A binder for this site on a bacterial TIGR01741 family protein faces two chemical tasks. It must satisfy the backbone hydrogen bonding of a strand and its neighbouring loops, and it must complement a helical surface where aromatic rings and methionines lie among acidic and basic side chains. All structures and binding outcomes described here are computed, not measured.

The target sequence is: MLKSKKKLNYRGDNMTFEEKLSEMYNKIANEIVGMIPVEWEKVYTIAYVNDRGGEVVFNYTKPGSDELNYYMNISRDYNVSEEIFDDLWMELYRSFKKLRNIFKEEGHEPWTSCEFDFTNEGKLKVSFDYID

The starting design, a 71-residue minibinder, is: SLKVTIILLVLLDSKGKEYYIRATIYDDDGNITVDLEHIDPEDAKLVKPEYEVFTEPDGEKYVKISIRELN

Folding the sequences together gives this model.
């Protein structure tokens, strides 16, 4: 087999750890936004992932309000199909699991919780914790 | 007074298969019960979700949710 892919890899195929994270951060943010059927201002997310399972919870605010809106109320409040909402949630969980797997694949200790907070102005705060 | 919380979670069996569970947690002044539902009803053939309530020494309660493989 030819070695040509090695030459291409040094241009764009060899993503650094930080680039892999950034790609996943964008993917996750877009998935959460796709679950919110109204205008929003701030999103606060916590994901728990370990070898026994996981959980993803988020709350959002509407523009001009500090009131937190719980993610499980979206389906009821906006008449979104429960099946569609559950499918979107499962995809979001899988994206956090993939994010954790990137840590493992790069030789880093895999986190067990991830805070993922962002605004409609594009500010993003991501924090990792290793709580059992 | 009664507090109701609904969450979605994922639990893995011994082979790493994922099971998606909807948990409804009822907290009636510290009397905790949980209703557990498979998001995919076919999973009820394979596993039964279970819960247990623990009280920490400080009086705080937490819920542990797990699955039991059916054989």
């Amino acid at each position: 087999m030819l070695k040509s892919k090695k030459k291409l890899n040094y241009r764009g195929d060899n993503m650094t750890f930080e680039e892999k994270l950034s790609e996943m951060y964008n993917k996750i943010a877009n998935e959460i936004v796709g679950m919110i059927p109204v205008e929003w201002e701030k999103v606060y997310t916590i994901a728990y992932v370990n070898d026994r399972g996981g959980e993803v919870v988020f709350n959002y605010t509407k523009p001009g309000s500090d009131e937190l809106n719980y993610y499980m109320n979206i389906s009821r409040d906006y008449n979104v199909s429960e099946e569609i909402f559950d499918d979107l949630w499962m995809e979001l969980y899988r994206s956090f699991k993939k994010l954790r797997n990137i840590f493992k694949e790069e030789g880093h200790e895999p986190w067990t919780s991830c805070e993922f907070d962002f605004t409609n102005e594009g500010k993003l705060k991501v924090s990792f914790d290793y709580i059992d | 007074s009664l507090k109701v919380t609904i969450i979605l979670l994922v639990l893995l069996d011994s082979k790493g298969k994922e099971y998606y569970i909807r948990a409804t947690i009822y907290d009636d002044d510290g009397n905790i019960t949980v209703d557990l539902e498979h998001i995919d009803p076919e999973d009820a053939k394979l596993v039964k979700p279970e819960y247990e309530v623990f009280t920490e020494p400080d009086g705080e309660k937490y819920v542990k949710i797990s699955i039991r493989e059916l054989n």

In the binder's first strand, I6, L8, V10 and L12 make backbone hydrogen bonds to target Y70, Y71, G54 and R52, respectively. Its second strand presents E18, Y20 and R22 to the helical surface, joined by I39 from a loop. Each candidate is made from, and compared with, the best design so far, called the working design.

The first candidate, L12Y with E18M, is predicted to leave the binder far less able to bind. No reliable bound arrangement emerges. Methionine cannot keep the salt bridge from binder E18 to target K97, and tyrosine adds bulk beside target R52, so either mutation could be responsible. Both are dropped.

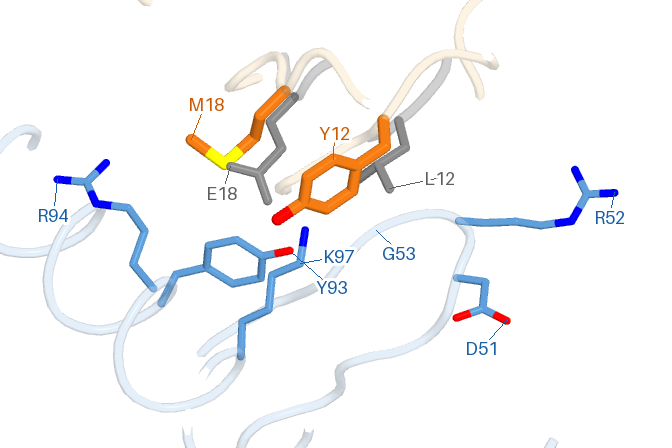
L12Y and E18M are overlaid on the earlier pose, with old side chains gray, new ones orange, and target residues, including R52, Y93 and K97, blue. Dashes in these pictures mark polar contacts in a single prediction; the text follows the consensus of the predictions, so the two can differ.

With I7T and L12M, the modelled binder seems to bind more strongly than the working design. Binder I7 merely rests against target E55, whereas threonine hydrogen-bonds to both E55 and Y71. M12 keeps leucine's contacts with target R52. The new hydroxyl plausibly suits its polar neighbours better, though its effect is not isolated. Both mutations are carried forward.

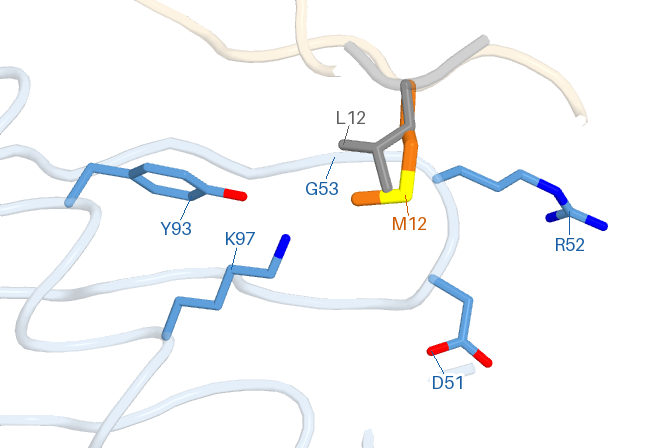
L12M is shown beside target R52, G53 and Y93.

I6M and M12I in the binder strengthen predicted binding. Position 6 still lies against target M72, while I12 keeps the hold on target R52 and also reaches G53. A branched side chain may fit more snugly over this glycine, but either mutation could supply the gain. This candidate becomes the working design.

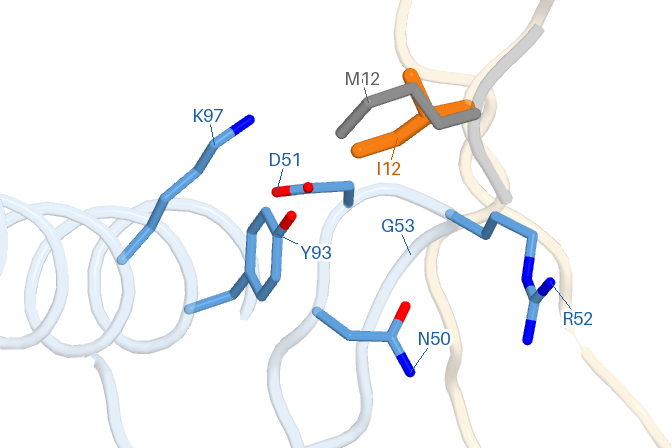
M12I is shown beside target D51, R52 and G53.

The E18K and Y20R candidate is expected to be far less able to bind, and is set aside. In the working design, E18 engages target Y93 and K97, while Y20 covers target W89 and M90 and hydrogen-bonds to R94. The candidate cannot be placed with confidence. Repulsion between binder K18 and target K97 is plausible, but this pair alone cannot assign the blame.

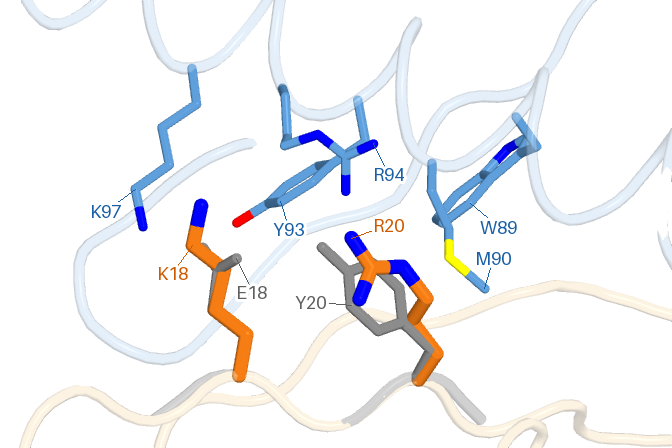
E18K and Y20R are overlaid on the earlier pose near target M90, R94 and K97.

With T7A and L8M, predicted binding seems about as strong as before, and the working design stands. Alanine gives up threonine's hydrogen bonds, and binder R22 loses a salt bridge to target E82. M8 keeps leucine's contacts and adds one with target D86. The gains and losses may offset each other.

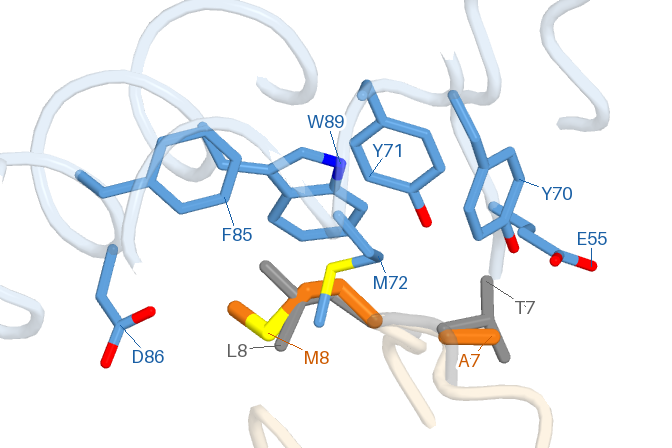
T7A and L8M are shown with target E55, Y71, D86 and W89.

L8K and I12E weaken computed binding and are not kept. Each forms a salt bridge, K8 to target D86 and E12 to target K97. However, position 12 no longer covers target G53, and binder E18 loses its hydrogen bond to target Y93. The ion pairs may not repay the cost of stripping water from charges at formerly nonpolar positions.

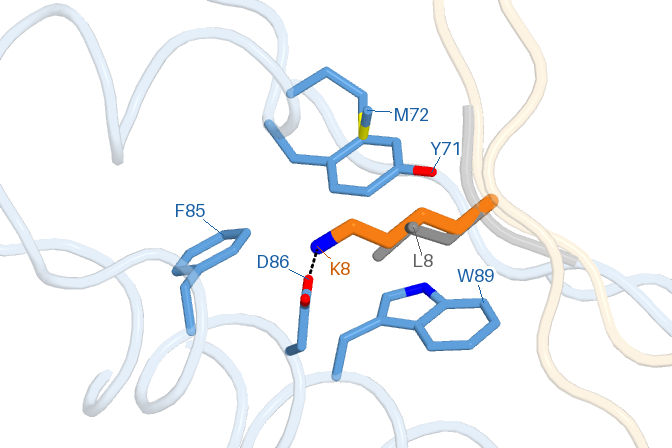
L8K is shown with target M72, D86 and W89.

M6E with L9F is predicted to leave the binder far less able to bind, so neither is retained. No dependable complex is available to explain why. Glutamate would put a charge against target M72, while phenylalanine might crowd a position where leucine only grazes target G54, E55 and W89.

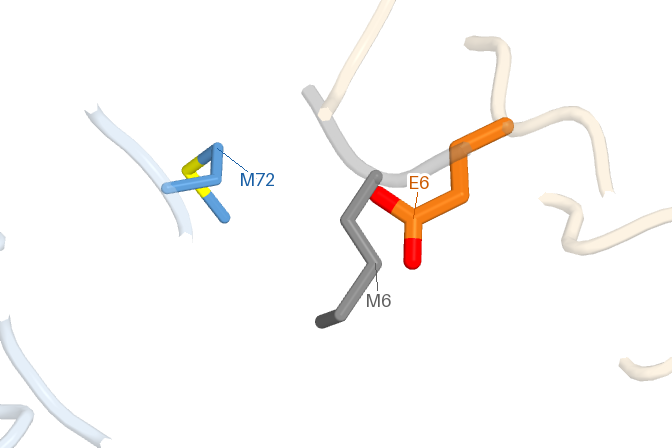
M6E is overlaid on the earlier pose beside target M72.

The Y20D candidate seems, in the prediction, to bind far less strongly, and is discarded. Its placement is uncertain, but a short, charged aspartate is unlikely to replace the tyrosine ring over target W89 and M90. The acidic target residues D86 and D87 may also repel it.

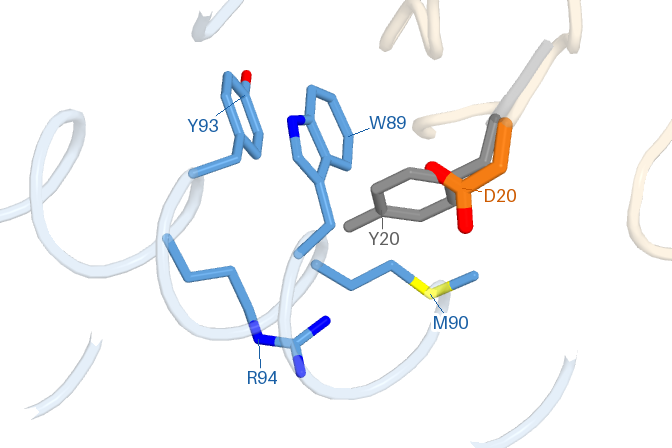
Y20D is overlaid on the earlier pose near target W89, M90 and R94.

Y20R alone strengthens predicted binding and enters the working design. Arginine stays against target M90, forms a salt bridge with D87 and hydrogen-bonds to the backbone of D86. Its long stem and charged tip apparently suit this mixed surface, outweighing losses such as the hydrogen bond from binder E18 to target Y93. The result points to E18K as the liability in the earlier pair.

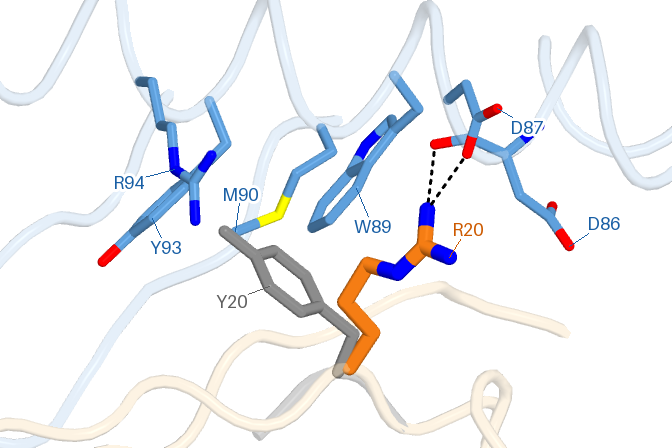
Y20R is shown with target D86, D87 and M90.

R22K with I39L is expected to leave the binder about as able to bind, and the working design is unchanged. L39 touches target D86 as isoleucine does. K22 exchanges arginine's salt bridges to target E82 and D86 for contact with M72, suggesting that those bridges are replaceable.

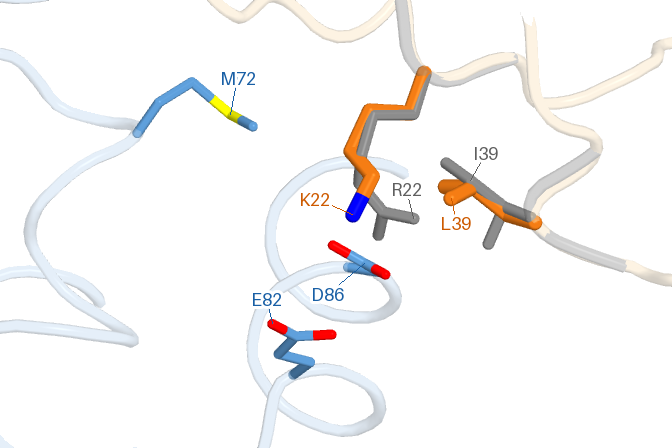
R22K and I39L are shown with target M72, E82 and D86.

With T5Y and L8Y, the modelled binder seems to bind less strongly, and both mutations are dropped. Y5 gains hydrogen bonds to target E55 and Y70, while Y8 reaches target F85 and hydrogen-bonds to D86. These added contacts do not explain the decline, although fitting larger rings may introduce strain.

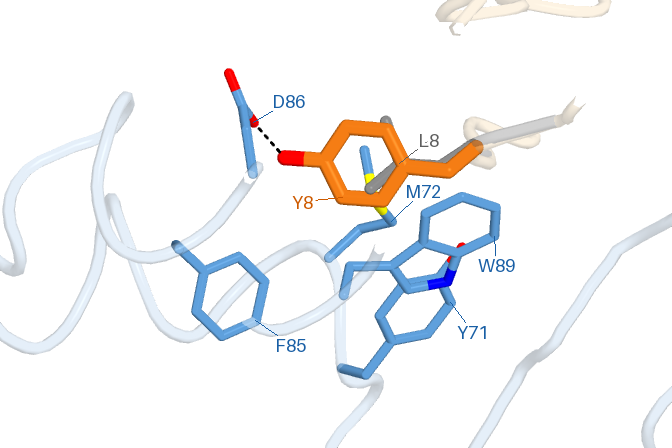
L8Y is shown among target Y71, F85, D86 and W89.

V10I and I12R weaken predicted binding and are not adopted. I10 keeps valine's partners. R12 adds hydrogen bonds to target Y93 and the backbone of N50 and D51, but brings its positive charge close to target K97. Salt bridges from binder E18 to target R94 and from binder R22 to target E82 also disappear. Repulsion may contribute, as may the extra bulk at position 10.

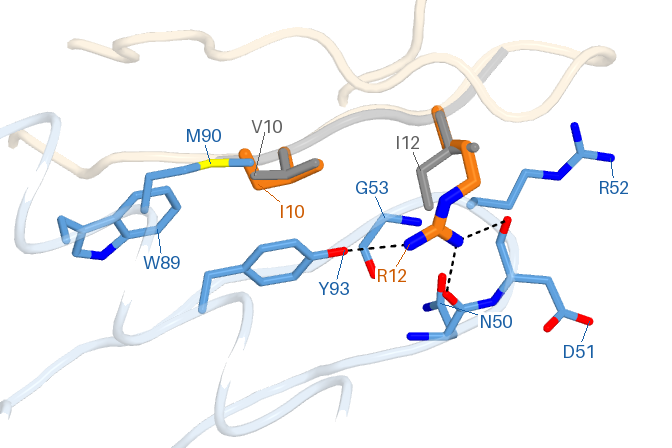
V10I and I12R are shown with target N50, D51, W89 and Y93.

V10I with L11R is predicted to leave the binder far less able to bind, and is rejected. Binder L11 only brushes target R52 and G53, yet the candidate has no convincing bound structure. Because the previous candidate accommodates I10, suspicion falls on the new charge near target R52, or on the combination.

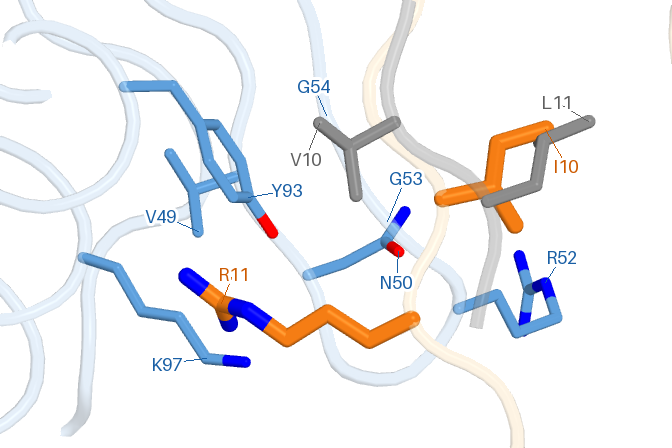
V10I and L11R are overlaid on the earlier pose near target R52, G53 and Y93.

The M6V and V10L candidate seems to bind less strongly in the model, so the working design stays. V6 keeps its backbone hydrogen bond but loses contact with target M72, and binder R22 parts from target E82. L10 meets the same residues as valine. Shorter reach at position 6 or crowding at position 10 could account for the loss.

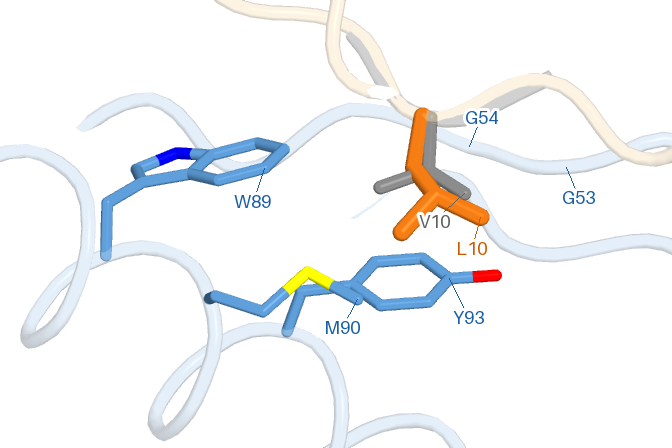
V10L is shown with target G54, W89, M90 and Y93.

V10K greatly weakens computed binding and is discarded. Valine nestles against target W89, M90 and Y93 while its backbone pairs with G54. With lysine, no trustworthy arrangement is found, probably because this largely nonpolar patch cannot house a long, charged side chain.

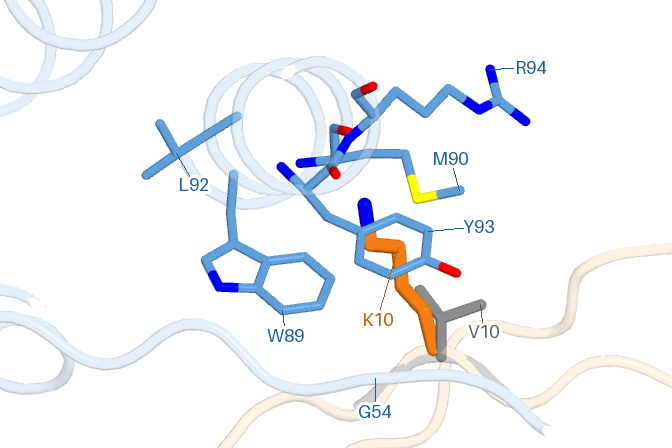
V10K is overlaid on the earlier pose near target W89, M90 and Y93.

L8E is expected to leave the binder far less able to bind, and is not kept. The backbone hydrogen bond survives, but packing against target Y71 and W89 is lost, and the carboxylate sits near target D86. Binder E18 and I39 also lose packing contacts. Repulsion probably compounds the loss of hydrophobic contact.

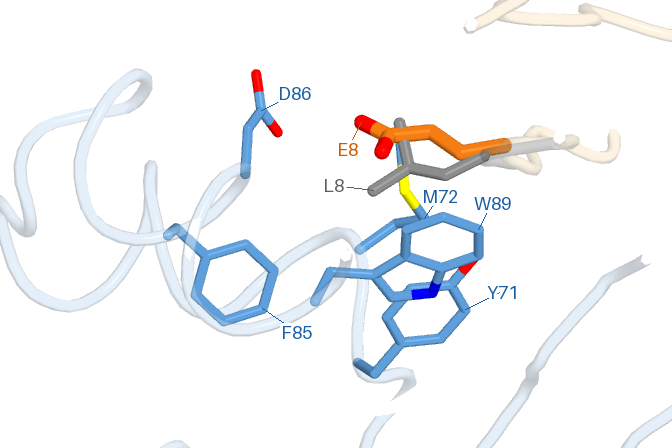
L8E is shown with target Y71, M72, D86 and W89.

With R22K alone, predicted binding seems about as strong as that of the working design, which keeps its arginine. Lysine retains the salt bridge to target E82, loses the one to D86 and leans on M72. Either basic side chain appears to serve.

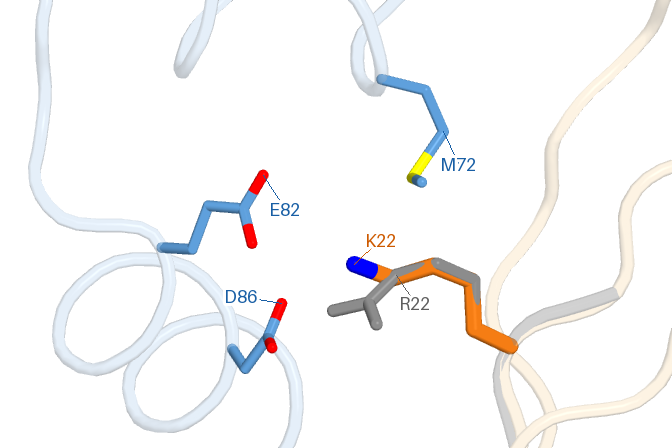
R22K is shown with target M72, E82 and D86.

The best design overall carries I6M, I7T, L12I and Y20R. It has a confidently modelled interface and is predicted to bind far better than the start.

Its sequence is: SLKVTMTLLVLIDSKGKEYRIRATIYDDDGNITVDLEHIDPEDAKLVKPEYEVFTEPDGEKYVKISIRELN

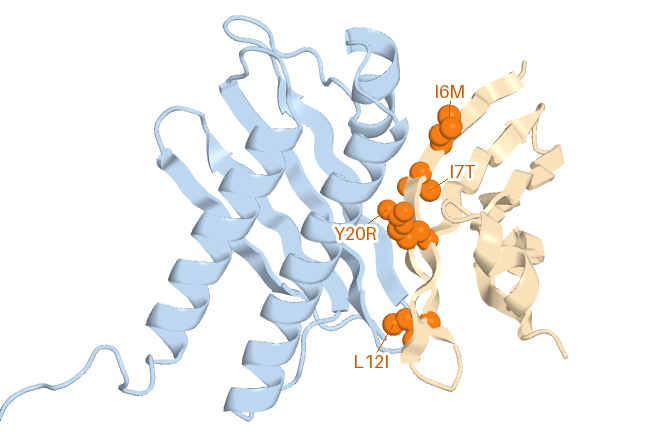
The whole final complex is shown with the target pale blue, the binder pale orange and side chains that differ from the start as orange spheres.

The predictions favor a binder whose first strand is anchored by backbone hydrogen bonds at positions 6, 8, 10 and 12, each bearing a nonpolar side chain of suitable size. The preferred set is M6 against target M72, L8 against Y71, M72 and W89, a compact V10 against W89, M90 and Y93, and I12 over R52 and G53. Binder T7 offers a small polar partner to target E55 and Y71, though it may not be essential.

On the second strand, the predictions favor complementary charges: binder E18 facing target R94 and K97, R20 reaching target D87 while touching M90, and arginine or lysine at position 22 near target E82. They disfavor lysine at binder position 18, aspartate at 20 and charges at the nonpolar anchors, most clearly 8 and 10. Extra bulk along the first strand also calls for caution, since additional contacts there do not reliably improve predicted binding.